The target is a DUF4219 domain-containing protein from Sesamum.

Target sequence: MSSLAKQISVPIFSGQNYDYWAIKMKTYFQSHKLWEIVEEGVTLPEDSSTSSSAEKGKLENKKAKDSEALYYIQTAVADHIFSRISVATSAKEAWNILQKEYQGSAKVRIIKLQTLRSDFEK

Starting nanobody (VHH), numbered sequentially along the chain: EVQLVESGGGLVQPGGSLTLSCAASGSTISGDNYAWYRQAPGKKRELVAGIFPNGSTFYADSVKGRFTISRDNAKNSVYLQMNSLRAEDTAVYYCAVFRRGEFLTLHWGQGTLVTVSS

A model of the two together, with the target as the first chain:
Amino acid sequence: MSSLAKQISVPIFSGQNYDYWAIKMKTYFQSHKLWEIVEEGVTLPEDSSTSSSAEKGKLENKKAKDSEALYYIQTAVADHIFSRISVATSAKEAWNILQKEYQGSAKVRIIKLQTLRSDFEK
Amino acid sequence: EVQLVESGGGLVQPGGSLTLSCAASGSTISGDNYAWYRQAPGKKRELVAGIFPNGSTFYADSVKGRFTISRDNAKNSVYLQMNSLRAEDTAVYYCAVFRRGEFLTLHWGQGTLVTVSS
């Protein structure tokens, strides 16, 4: 009974190696059937008062999966990254913030700097 | 090291209520994430409820509306109020805290058994 500590095979994202972290996190979500809610999000009905009990139950299941996925995303990031996603209220929103801010960011910054330099030299 | 001690498990009838407690001791961080997991016989351990430092909560679909997670940071304690218990809630319940290092690490307690039976 020595399993009192356990890695979940996801590194802590601290702002570098986004692609590596994202692959590990996505793989975890896929193996736990959470990736669909992260990718697609929760679609709320416009008027929930007309929903059947079965439809309400399915929506609550999706909301629960969304909260679980959001919980894991917020937990798998360093504190300074958490502050950037703390405004998100869904797993999809949190994921998209990270993707937009960090995917390819070094290449984009280099291109922007070279563009600005070219303008000055004109 | 963090140590987590669960208590409050026991035998309860369907429809009954039970409160689980988790006391954290040792090295802890006030901004830690806490969770309750459960493992029914022959099943994978699953996340039941979680609570963030900002007070936001998560509940598994099967327990939403019946279970309430809460925390008392002054006592380094986390609670799970379980109402309207059902036979499918029978499991060993584990308190967990998330630690950060190179990898995300969950620290678990020893578990406390909840049996829901007539």

All structures and binding changes described here are computed predictions for each variant, not measurements.

Step 1 introduces G50M and H107L into the starting binder, the first reference, and is predicted to make it stick to the target far less tightly. Binder Gly50, in CDR2, only grazes target Tyr71, and His107, in CDR3, has no stable contact. The variant cannot be placed reliably on the target. Methionine may crowd Tyr71, but the two effects are not separated, and neither mutation is kept.

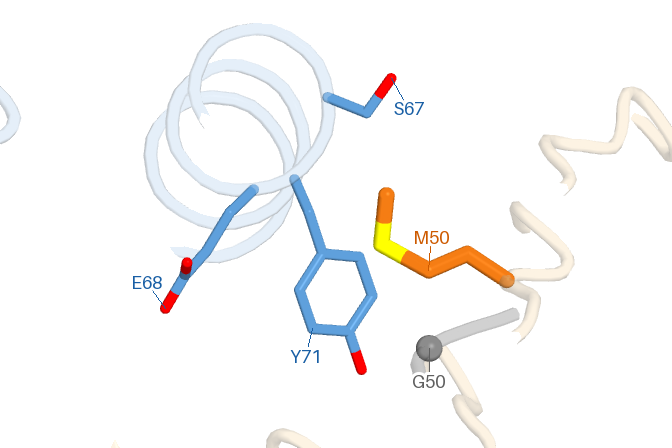
G50M near target Ser67, Glu68 and Tyr71, with the old side chain in gray, the new one in orange and target residues in blue. Throughout, dashed lines are the polar contacts of just the one model drawn; the description keeps to bonds found in a majority of the models.

In step 2, F103Y and L106T, swapped into CDR3 of the reference, greatly boost predicted binding. Phe103 rests against Val10 and Pro11 of a target loop, whereas Tyr103 rests against Ser9 and Pro11. Thr106 gives up the glancing contacts of leucine with target Lys6 and Ile8. Elsewhere, binder Phe58, Arg100 and Leu104 gain packing on target Leu70, Thr75 and Tyr72, respectively, while binder Tyr37 loses its hydrogen bond to Tyr72. A closer overall fit may explain the gain. This variant becomes the reference.

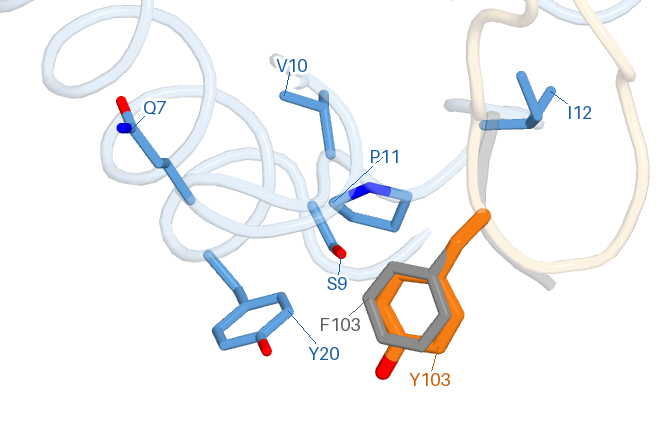
F103Y beside target Gln7, Ser9, Val10, Pro11, Ile12 and Tyr20.

The Y34L and P53T variant of step 3 is modelled to engage the target more strongly than the reference does. Binder residue 34, in CDR1, hydrogen-bonds to target Tyr71 through its backbone, so leucine preserves the bond. In CDR2, Thr53 just reaches target Asp79, where proline has no lasting contact. Binder Arg100 loses its packing on target Thr75 and its hydrogen bond to that residue's backbone. These changes do not readily explain the gain. Both mutations are carried forward.

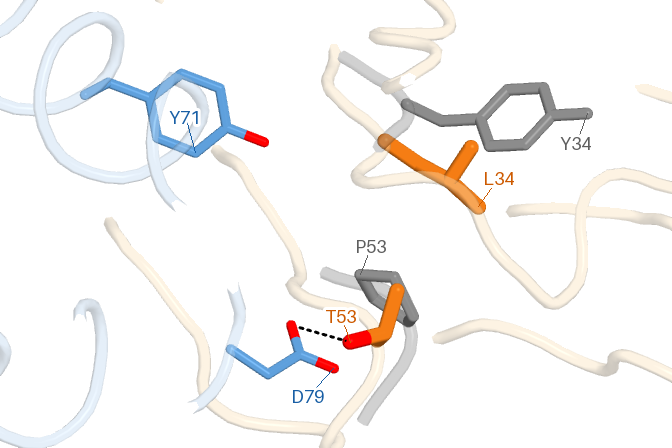
Y34L and P53T with target Tyr71 and Asp79.

For Y103F, in step 4, the predicted change in binding is a large decrease. Either ring lies against target Ser9, Val10 and Pro11, so the contacts do not account for the loss. Because only a hydroxyl group is removed, that group appears to matter in this background, although no hydrogen-bond partner is evident. The reference keeps Tyr103.

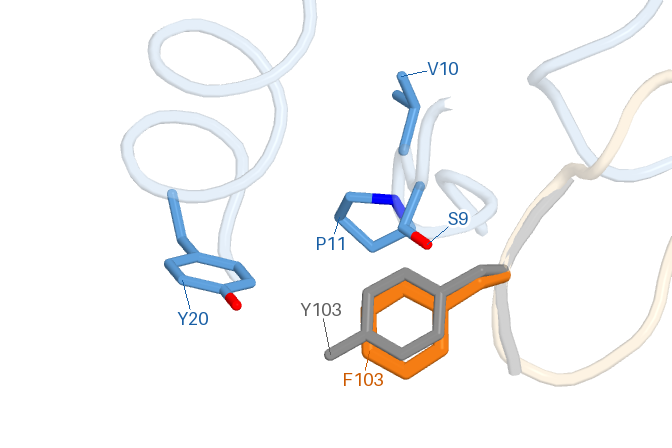
Y103F beside target Ser9, Val10, Pro11 and Tyr20.

Step 5 combines F52T and R100V, which are expected to make the binder hold the target much less tightly. In the reference, Phe52 of CDR2 contacts target Tyr71, Gln74 and Phe82. Arg100 of CDR3 lies against target Ile12, hydrogen-bonds to the Val77 backbone and forms a salt bridge with Asp79. The variant has no dependable binding geometry. Threonine offers less packing surface and a valine side chain can form neither polar interaction, so either could be responsible. Both are dropped.

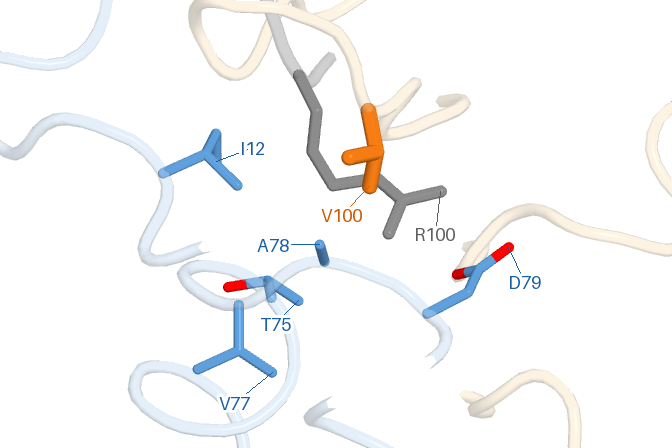
R100V with target Ile12, Thr75, Val77, Ala78 and Asp79.

Introduced together in step 6, N54D and F58L leave predicted binding about the same. Binder residue 54 only brushes target Phe82, whether neutral or charged. Leu58, also in CDR2, retains the contacts of phenylalanine with target Leu70 and Tyr71 but loses Ser67, which binder Leu47 picks up. The target helix thus stays similarly covered, and the reference is unchanged.

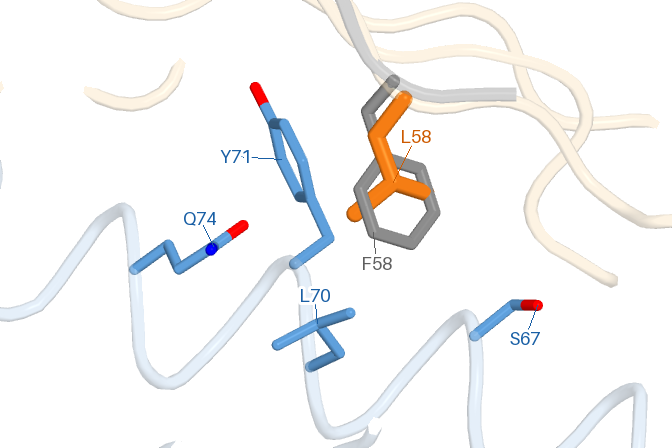
F58L against target Ser67, Leu70, Tyr71 and Gln74.

The S56M variant of step 7 is computed to engage the target about as strongly as the reference. Ser56, in CDR2, has no persistent contact, while the longer methionine reaches target Phe82 and Ser86. The added packing may only repay the cost of ordering a flexible side chain. The mutation is not kept.

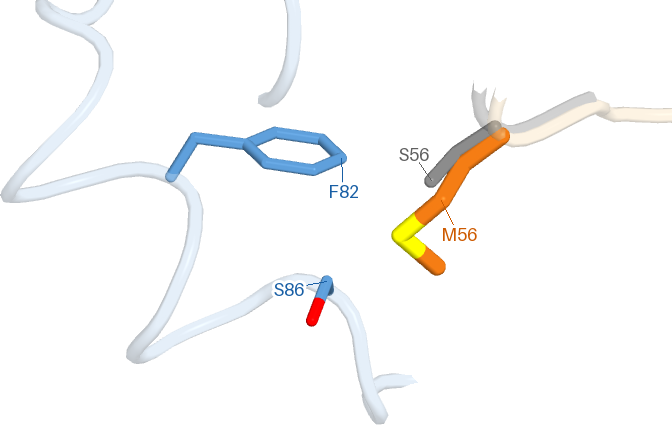
S56M with target Phe82 and Ser86.

For F52L and F98T, in step 8, the prediction is a large drop in binding. The binder adopts a different pose, with Leu52 against target Ser67, Leu70 and Tyr71 and no longer on Gln74 or Phe82. In CDR3, Phe98 spans target Tyr71, Tyr72 and Thr75, but Thr98 scarcely meets Thr75. Removing both rings plausibly unseats the binder from its place on this helix, though the share of each is unknown. The reference stands.

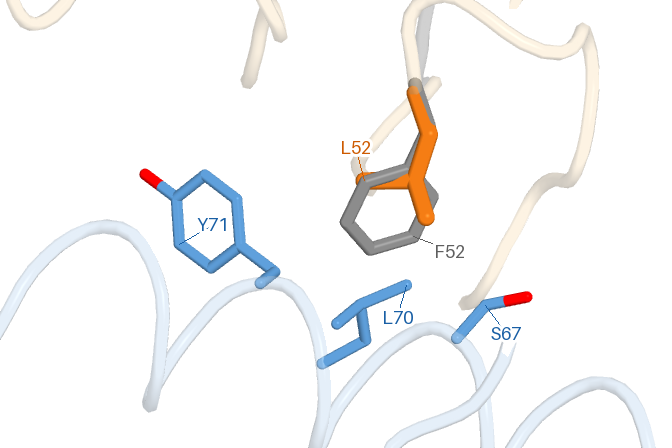
F52L near target Ser67, Leu70 and Tyr71, with the old binder superposed on the new pose.

In step 9, R100Q is predicted to leave the binder sticking to the target much as before. Glutamine loses the salt bridge to target Asp79, but still lies against Ile12 and hydrogen-bonds to the backbone of Val77, and now of Thr75 too. Binder Leu47 gains contact with target Ser67, and binder Asn33 loses its hydrogen bond to Thr75. A long hydrogen-bond donor therefore seems to suffice here without a positive charge. The reference retains Arg100.

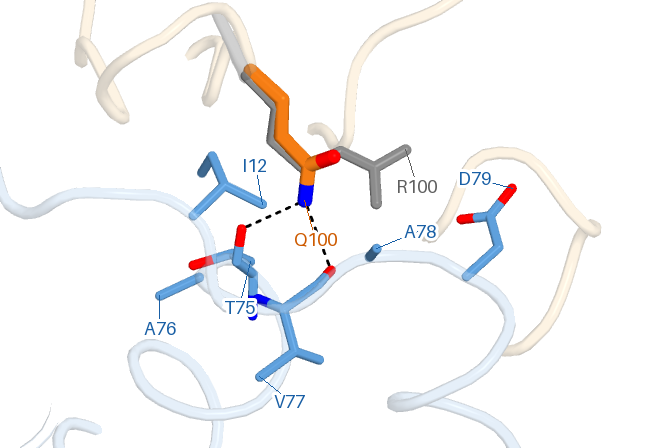
R100Q with target Ile12 and the stretch from Thr75 to Asp79.

Placed in the reference in step 10, G101D and Y103F severely impair modelled binding. Binder Asp101, like glycine, only skims target Ile12, and Phe103 remains on Ser9, Val10 and Pro11. The hydrogen bond from binder Asn33 to target Thr75 is lost. Y103F alone is comparably damaging in step 4, so G101D need not be at fault. Neither is adopted.

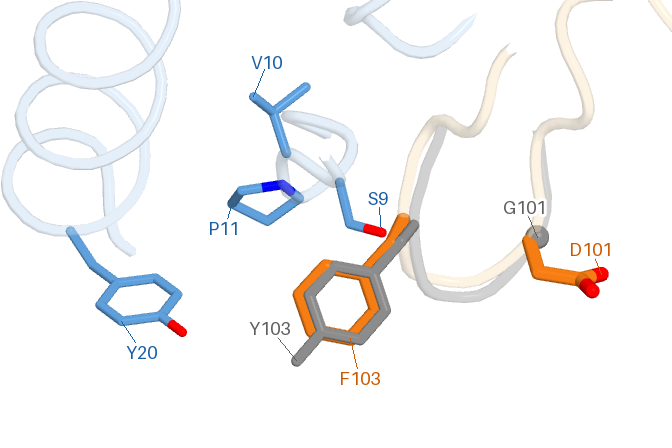
Y103F and G101D with target Ser9, Val10, Pro11 and Tyr20.

The N54L and R100G variant of step 11 is expected to engage the target far more weakly than the reference. Its placement is too uncertain to assign new contacts. Binder Asn54 has only marginal contact with target Phe82, whereas glycine at 100 removes the side chain that reaches target Ile12, Val77 and Asp79, and may also loosen CDR3. R100G is chemically the likelier cause, but is not tested alone. Both are discarded.

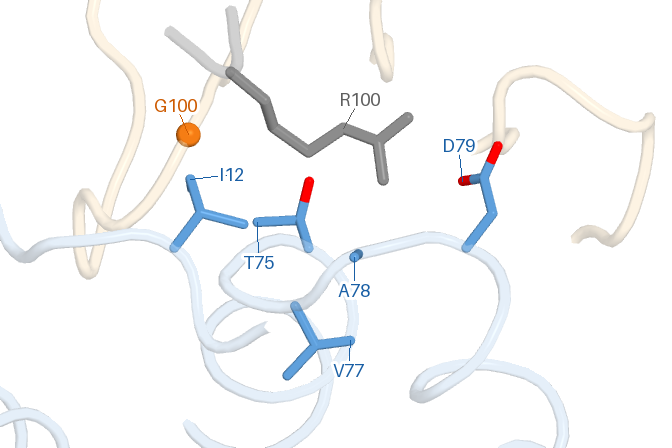
R100G near target Ile12, Thr75, Val77, Ala78 and Asp79, with the variant superposed on the earlier design's pose.

For Y103F with T105D, in step 12, the predicted change in binding is negligible. Phe103 again contacts target Ser9, Val10 and Pro11, and Asp105 loses the faint contact of threonine with Ser9. Comparison with step 4 suggests that T105D compensates for the missing hydroxyl, though the contacts do not show how. The reference is not replaced.

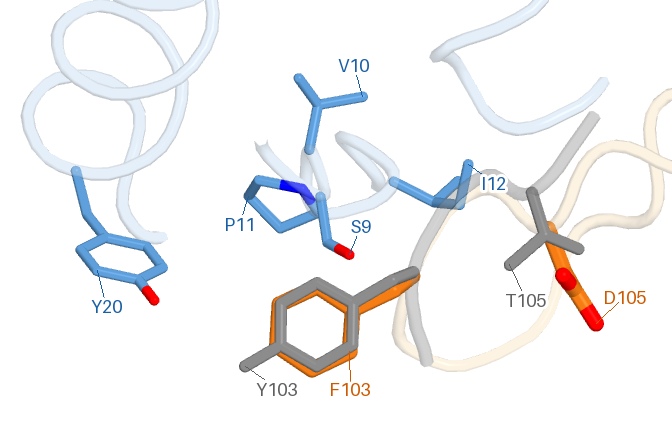
Y103F and T105D with target Ser9, Val10, Pro11, Ile12 and Tyr20.

Step 13 pairs F98S with L104V, which in the model makes the binder stick far less tightly. Ser98 only grazes target Tyr71 and Thr75 and leaves Tyr72. Val104 keeps the backbone-to-backbone hydrogen bond with target Val10 and the packing on Thr75 and Ala76, but no longer packs against Val10, Ile12 or Tyr72. Binder Asn33 also lets go of Thr75. The smaller side chains probably underfill the space between the target's loop and helix, and neither is retained.

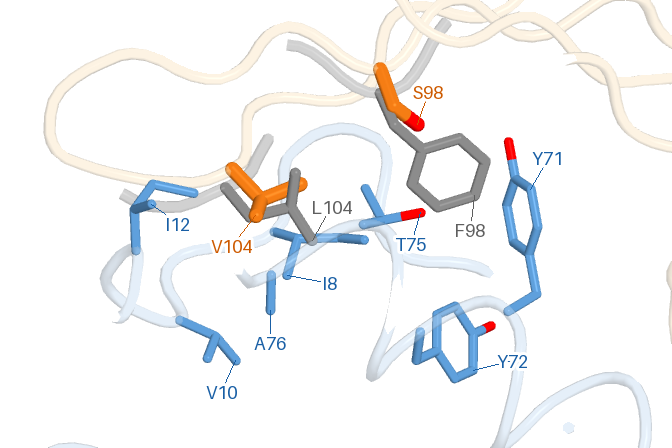
L104V and F98S among target Ile8, Val10, Ile12, Tyr71, Tyr72, Thr75 and Ala76.

Swapped into the reference alone in step 14, F58L improves predicted binding. As in step 6, Leu58 holds target Leu70 and Tyr71 while binder Leu47 takes over Ser67. This time binder Phe52 also gains target Thr75, and binder Ser56 gains Phe82. The smaller hydrophobic residue may let CDR2 settle closer, a benefit that N54D appears to cancel in step 6. This variant becomes the reference.

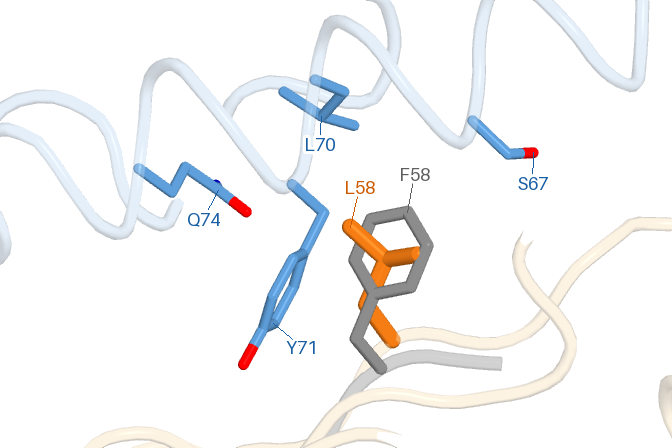
F58L with target Ser67, Leu70, Tyr71 and Gln74.

The R100V and Y103L variant of step 15 is predicted to engage the target much less strongly than the reference. No reliable pose emerges. Valine cannot reproduce the polar contacts of binder Arg100 with target Val77 and Asp79, and leucine lacks the flat ring that binder Tyr103 lays on Ser9, Val10 and Pro11. Either loss could weaken the hold of CDR3, and the pair is set aside.

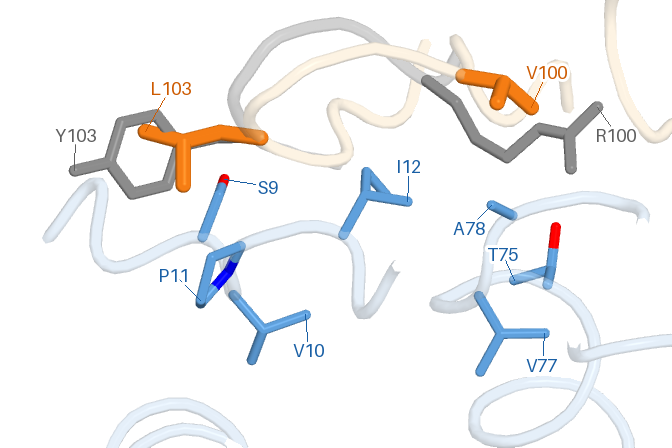
Y103L and R100V near target Ser9 to Ile12, Thr75, Val77 and Ala78, with the variant superposed on the earlier design's pose.

For L104M, in step 16, the computed change in binding is a decrease. Methionine preserves the backbone hydrogen bond and packing with target Val10, stays on Thr75 and reaches Tyr28, but gives up Ile12, Tyr72 and Ala76. Binder Leu58 gains target Ser67, while binder Ser56 loses Phe82. Branched leucine seems to fill this site better than an unbranched chain of similar size, and it stays.

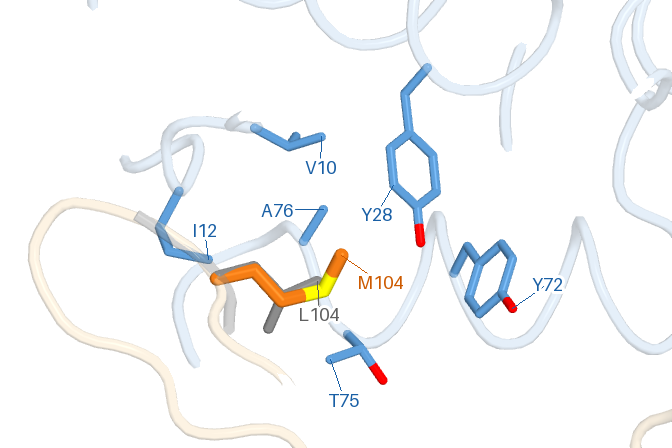
L104M among target Val10, Ile12, Tyr28, Tyr72, Thr75 and Ala76.

Introduced in step 17, G101I and Y103I sharply reduce predicted binding. Binder residue 101 still only brushes target Ile12, and Ile103 still contacts Ser9, Val10 and Pro11, so the contacts leave the loss unexplained. The missing phenol group could contribute, as could strain from β-branched residues in the loop. Neither mutation is kept.

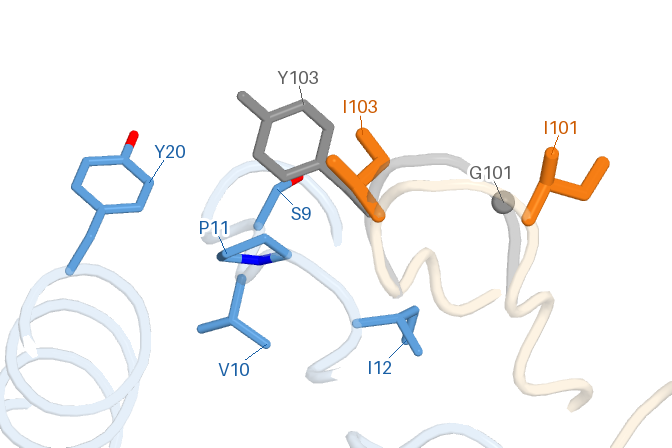
Y103I and G101I with target Ser9, Val10, Pro11, Ile12 and Tyr20.

The F52I variant of step 18 is modelled to engage the target about as strongly as the reference. Isoleucine keeps target Tyr71, Gln74 and Phe82 but loses Thr75. The backbone of binder Ile51 gains a hydrogen bond to Tyr71, while binder Asn33 loses its bond to Thr75. A bulky aliphatic residue can apparently stand in for the ring here. The reference keeps Phe52.

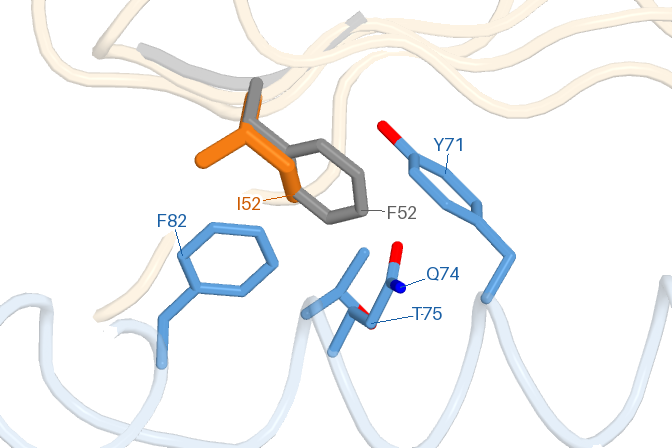
F52I against target Tyr71, Gln74, Thr75 and Phe82.

The best design overall is that of step 14. It carries Y34L, P53T, F58L, F103Y and L106T, has a confidently modelled interface, and is predicted to bind far better than the starting nanobody.

Final sequence: EVQLVESGGGLVQPGGSLTLSCAASGSTISGDNLAWYRQAPGKKRELVAGIFTNGSTLYADSVKGRFTISRDNAKNSVYLQMNSLRAEDTAVYYCAVFRRGEYLTTHWGQGTLVTVSS

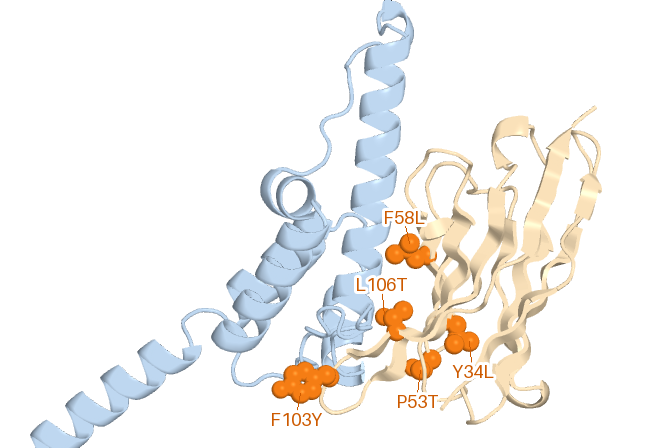
The final complex, with the target in pale blue, the binder in pale orange and side chains that differ from the start as orange spheres.

The predictions favor a binder that covers the target helix around Tyr71, Tyr72 and Thr75 with hydrophobic side chains. These include phenylalanine at 98, phenylalanine or isoleucine at 52, and leucine in preference to phenylalanine at 58, supported by binder Asn33, Ala35, Leu47 and the backbone of residue 34. They also favor a CDR3 that lies along the neighboring target loop, pairing the backbones of binder Glu102 and Leu104 with those of target Ile12 and Val10. Position 104 bridges loop and helix and does best with leucine. Position 103 prefers tyrosine, with phenylalanine tolerated only alongside T105D. Position 100 suits a long donor, arginine or glutamine, that reaches the backbone of target Val77.

The predictions disfavor methionine at 104 and give no reward for extra reach at 56. They also argue against small polar residues at 98, valine or glycine at 100, aliphatic residues at 103 and bulk at 50, although each of these is seen only together with a second mutation.